A helical minibinder against ribosome-binding factor A

The surface covered by the starting binder lay mainly along the C-terminal helix of ribosome-binding factor A from Nitratiruptoraceae and reached onto the neighbouring strands. That helix presented a stripe of hydrophobic side chains bordered by glutamines and charged residues. All structures and binding effects described here were predicted by computer, and none is an experimental observation.

Target sequence: MKPSEIKRKRQASLLRELISEAVGQLDDERLHGITVTEVDVKKGGYDADVYIDKSFYSPEEQKEILKALKKAAPLLQSYCLEMSGWFKCPKFHFKFDELLDQQKKIEDLFAKIKEEK

Starting binder, 81 residues: SSFIKEFMQIAKRWYKRFEELIDDEEIMKDFRKEYNENLREFKEAMESGEISEEEEERILRELYRVFRNALEKYLEKLKKR

The binder met this surface with helices 1 and 3. Its F7, L60 and Y64 gathered around target L99, its W14, F67 and L71 covered the stretch from target I106 to F110, and its L21, Y74, L75 and L78 surrounded target I113. Each variant was made from the best design so far, called the template, and compared with it. Mutations always refer to binder positions.

The first variant carried F3Y, in helix 1, where the phenylalanine had no consistent contact with the target. The mutation was predicted to be tolerated, with about the same rank, and the template was unchanged. The tyrosine reached target L99, but this apparently added little at a leucine that other binder residues already covered.

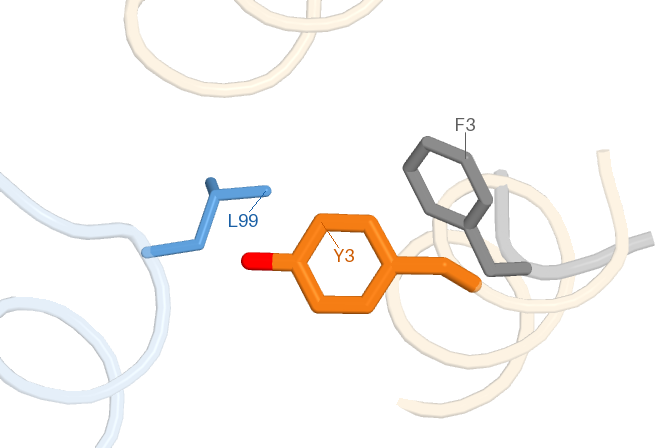
F3Y beside target L99, with the old side chain in gray, the new one in orange and the target in blue. Each close-up shows one of several predicted models, with close polar atoms joined by dashes; only those that persist from model to model count as bonds in the text.

E53D+R61S altered helix 3. Binder E53 had no regular partner, whereas R61 formed a salt bridge with target D53, hydrogen-bonded to S55 and lay against D97 and L99. This variant ranked higher and became the template. The binder's new D53 paired with target K42, although it also sat near the like charges of target D40 and D49, and S61 only grazed L99. Elsewhere, binder F7 left target L99 and binder E57 lost a salt bridge to target K54. Removing the long arginine may have let the binder settle differently against the strands, but neither mutation was tested alone, so the credit belonged to the pair.

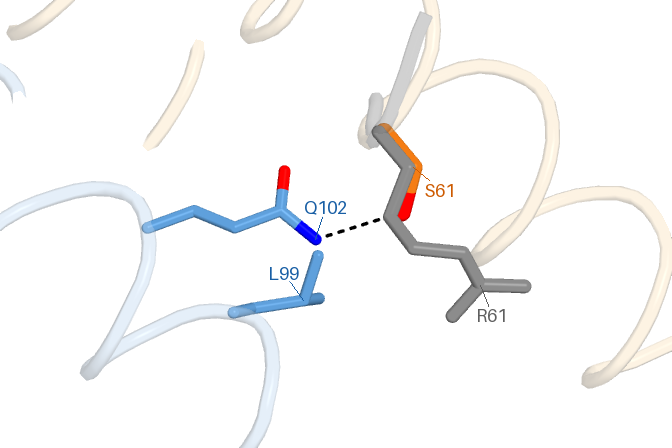
R61S near target L99 and Q102, with the old binder superimposed on the new pose.

F3Y was then made in this template, where F3 rested against target L99. The mutation was predicted to be advantageous and was carried forward. Y3 contacted target E38 and Y51 on the strands and hydrogen-bonded to D97 in a nearby loop. Binder F7 gained contact with target L99, L100 and Q103, while binder Y64 let go of L99. Tyrosine adds a hydroxyl to the phenylalanine ring, which suits a site with both aromatic and acidic groups. The same mutation had been neutral earlier, so its value probably depended on how the helix 3 changes had positioned the binder.

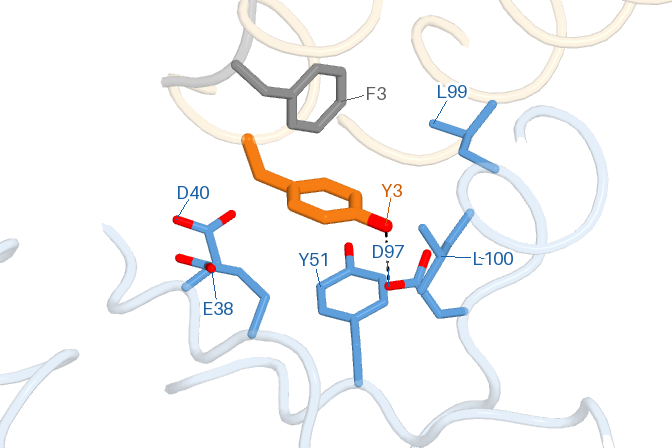
F3Y among target E38, D40, Y51, D97, L99 and L100.

W14Y replaced a helix 1 tryptophan that spanned target Q103, I106, E107 and F110 and hydrogen-bonded to E107. The variant ranked lower and was set aside. Y14 preserved the hydrogen bond and the contacts with I106 and F110 but no longer reached Q103, and binder F7 lost its hold on target L99, L100 and Q103. The breadth of the indole ring therefore seemed to matter beyond its ability to donate a hydrogen bond.

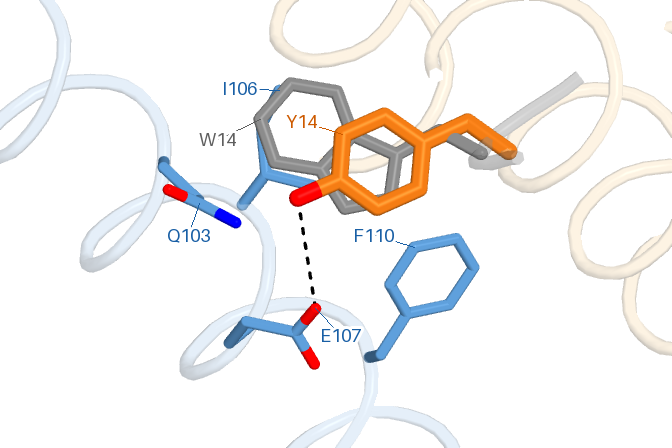
W14Y with target Q103, I106, E107 and F110.

L21I changed a residue late in helix 1 that touched target F110 and I113 and made a backbone hydrogen bond to K117. The rank hardly moved, and the template kept its leucine. Isoleucine retained F110 and the hydrogen bond but gave up I113, while binder Y74 came to lie against target K117. Other binder residues also covered I113, which may have made the loss easy to absorb.

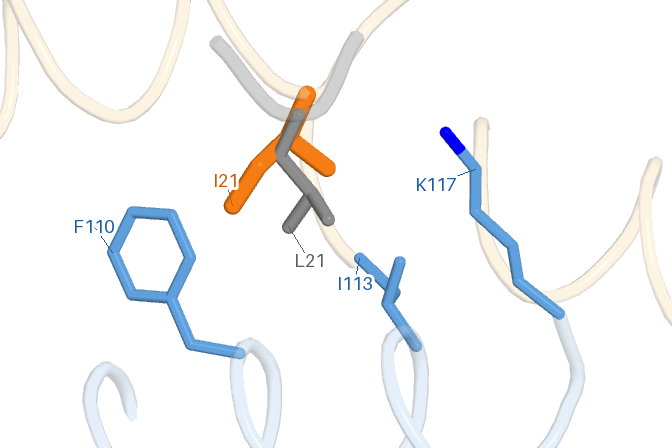
L21I with target F110, I113 and K117.

R17N+L60Y involved both contact helices. Binder R17 had formed a salt bridge with target E107 and leaned on F110, and binder L60 had touched target L99. Together the mutations were predicted to be damaging, and neither was kept. N17 still met F110 and Y60 still met L99, while binder R13 took over the pairing with E107. However, binder Y3 lost target Y51 and its hydrogen bond to D97, and F7 lost L99. A bulkier residue at position 60 might have crowded that corner, though the effects of the two mutations could not be separated.

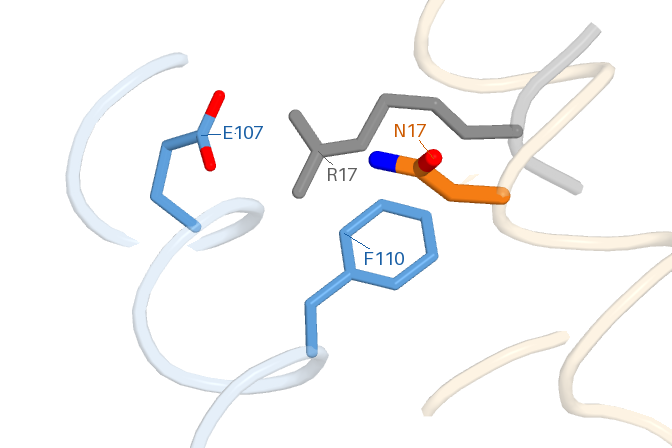
R17N beside target E107 and F110.

R68Q, in helix 3, replaced an arginine that by now only brushed target Q102, I106 and L109. It ranked higher, giving a new template. The glutamine made only faint contact with I106 and L109, but a backbone hydrogen bond appeared between binder S61 and target Q102. The benefit was plausibly indirect, with a shorter, neutral side chain allowing helix 3 to sit better against Q102.

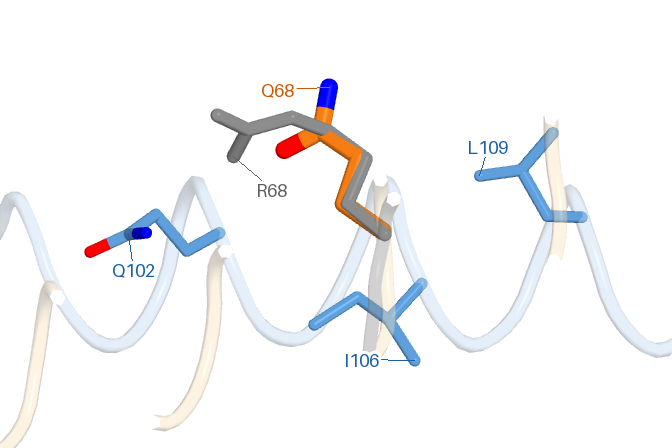
R68Q with target Q102, I106 and L109.

Y64L exchanged the helix 3 tyrosine that lay across target Q102, Q103 and I106. The prediction was that this would be damaging, so the tyrosine stayed. Of those partners, leucine kept only Q102, and binder Y3 lost a contact with target L99. A branched aliphatic side chain probably could not reproduce the fit of the long, flat ring against the target helix.

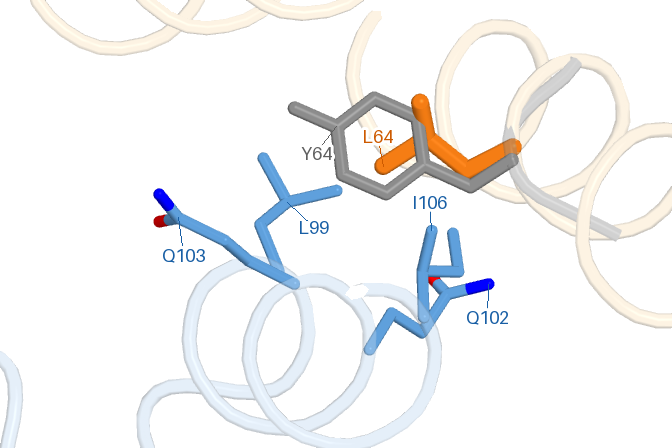
Y64L with target L99, Q102, Q103 and I106.

S2Q lay at the start of helix 1, where the serine made glancing contact with target K9. The variant ranked level with the template and was not adopted. Glutamine touched target M1 and K9 just as lightly, consistent with a position at the rim of the interface.

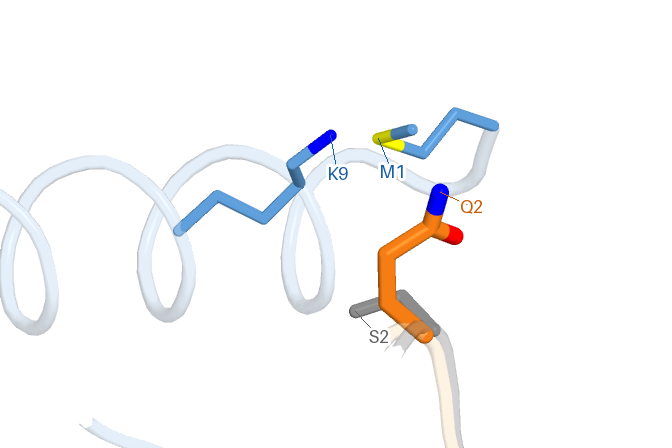
S2Q near target M1 and K9.

F7W enlarged the helix 1 ring that nestled against target L99, L100 and Q103. This variant ranked far lower and was discarded. The tryptophan found no stable contact with the target, and binder Y3 lost target E38, Y51 and the hydrogen bond to D97, while binder Y64 returned to L99. The site probably had room for a phenyl ring but not an indole, and the misfit seemed to dislodge the neighbouring turn of the helix too.

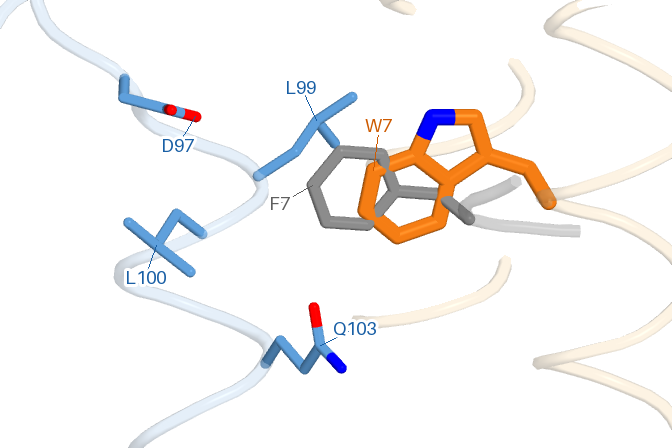
F7W with target D97, L99, L100 and Q103.

L21I+K79R combined a change at the leucine next to target F110, I113 and K117 with one at a helix 3 lysine that touched target E116. The pair was predicted to be tolerated, with no real gain, and the template stood. I21 again lost I113, and R79 added a salt bridge to E116. Since L21I alone had been neutral, the bridge seemed worth little, perhaps because water competes well for charges at the edge of an interface.

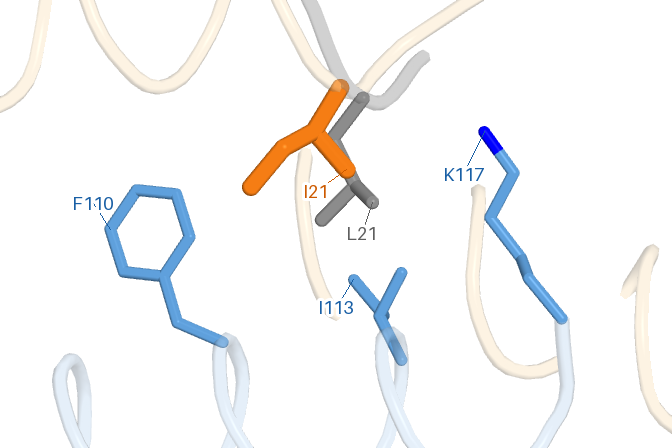
L21I, from L21I+K79R, with target F110, I113 and K117.

Y64T put a small polar residue in place of the ring covering target Q102, Q103 and I106. It was predicted to be severely damaging and was not retained. Threonine reached Q102 and I106 but not Q103, and binder Y3 came away from target E38 and D97. As with leucine, the disturbance spread to helix 1. Threonine's small size and its beta branching, which helices accommodate poorly, may explain the larger penalty.

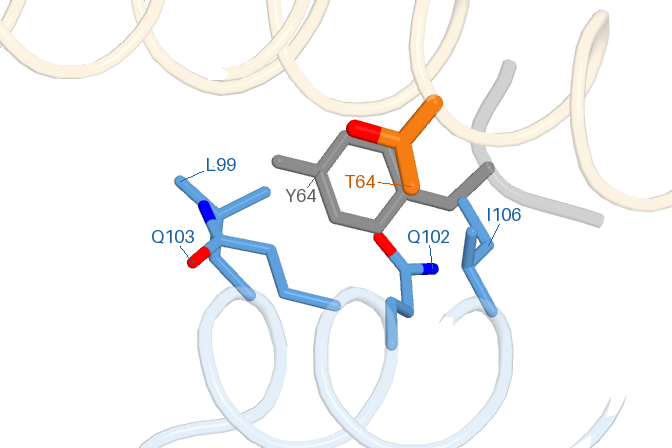
Y64T with target L99, Q102, Q103 and I106.

F18Y added a hydroxyl to a helix 1 phenylalanine that scarcely reached target F110. The variant ranked far below the template, which remained in place. Y18 made fuller contact with F110, yet binder F7 lost target L99, L100 and Q103, and binder R17 approached the like charge of target K114. The local contact did not explain the result. One possibility was that the hydroxyl fitted badly between the binder's own helices and shifted helix 1.

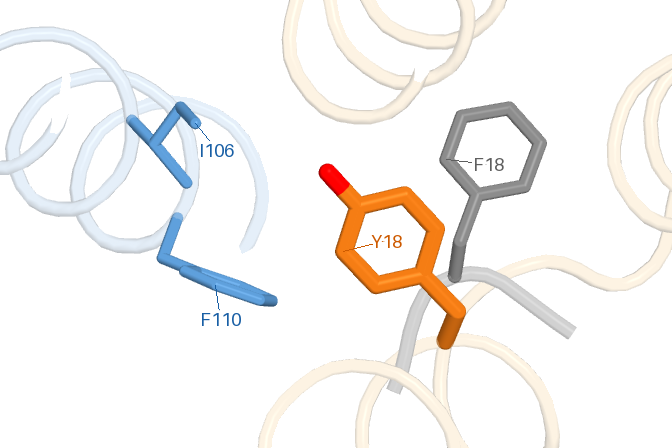
F18Y beside target I106 and F110.

R17K kept the positive charge of the arginine that paired with target E107 and rested on F110. The change was predicted to be neutral and was not carried forward. Lysine stayed against F110 without the salt bridge, and the bridge from binder D23 to target K117 also disappeared. Neither ion pair therefore appeared essential.

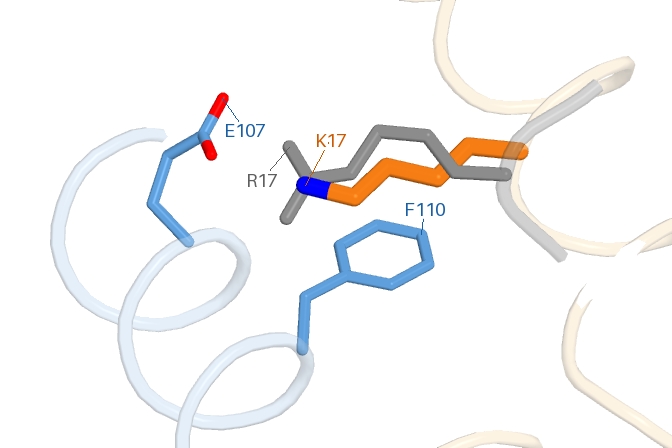
R17K beside target E107 and F110.

S2F+Y64L replaced both the serine that skimmed target K9 and the tyrosine on target Q102, Q103 and I106. The combination ranked lower and was dropped. F2 settled against K9, and L64 this time touched L99 as well as all the tyrosine's partners, but binder Y3 lost target Y51 and D97. Y64L had also ranked lower alone, making it the likelier cause, and the contact at position 2 did not rescue it.

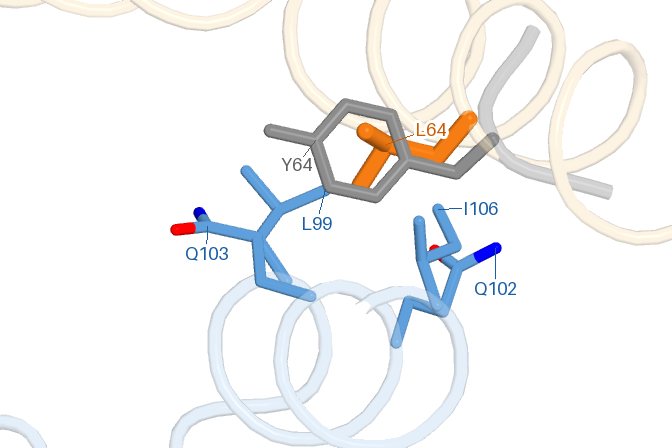
Y64L, from S2F+Y64L, with target L99, Q102, Q103 and I106.

Y64W placed a larger aromatic group where the tyrosine met target Q102, Q103 and I106. It was predicted to be damaging, leaving the template as it was. Tryptophan kept those partners and added L99, but binder Y3 lost target L99, F7 lost Q103 and K79 lost E116. Every replacement at position 64, smaller or larger, had cost Y3 some contact, which suggested that tyrosine set a spacing that let both helices sit well on the target.

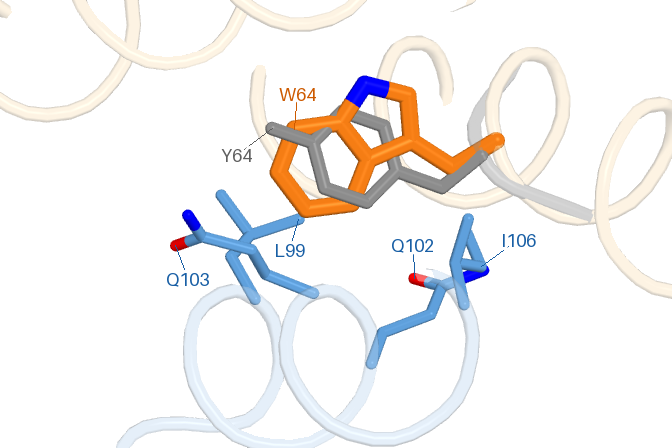
Y64W with target L99, Q102, Q103 and I106.

The best design overall was F3Y+E53D+R61S+R68Q. It ranked far higher than the starting binder, and its interface was predicted with confidence.

Final sequence: SSYIKEFMQIAKRWYKRFEELIDDEEIMKDFRKEYNENLREFKEAMESGEISDEEEERILSELYRVFQNALEKYLEKLKKR

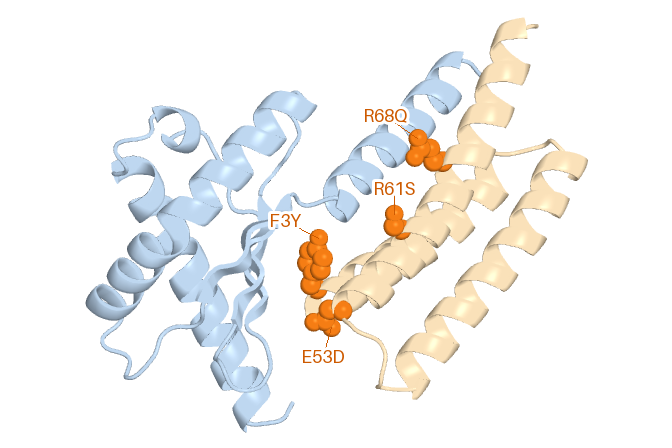
The whole final complex, with the target in pale blue, the binder in pale orange and the side chains that differ from the start as orange spheres.

Against this target, the predictions favored a binder that covered the hydrophobic stripe from L99 to I113 with side chains of closely matched size. The preferred binder residues were phenylalanine at position 7 against target L99 and L100, tryptophan at 14 across target Q103 to F110, and tyrosine at 64 on target Q102, Q103 and I106. Tyrosine at 3 extended the interface to target E38, Y51 and D97, but helped only once aspartate at 53 and serine at 61 had arrived together. Glutamine was preferred to arginine at 68. Binder F67, L71, Y74, L75 and L78 covered the rest of the stripe, although they were never varied.

The predictions were more permissive at the margins, accepting glutamine at binder position 2, lysine at 17, isoleucine at 21 and, alongside that isoleucine, arginine at 79. They disfavored tryptophan at 7, tyrosine at 14 or 18, the R17N+L60Y pair and every replacement tried at 64. All of those variants cost binder Y3 or F7 some contact with the target, so the changes to avoid were those that loosened the start of helix 1, even when the mutated residue gained contacts of its own.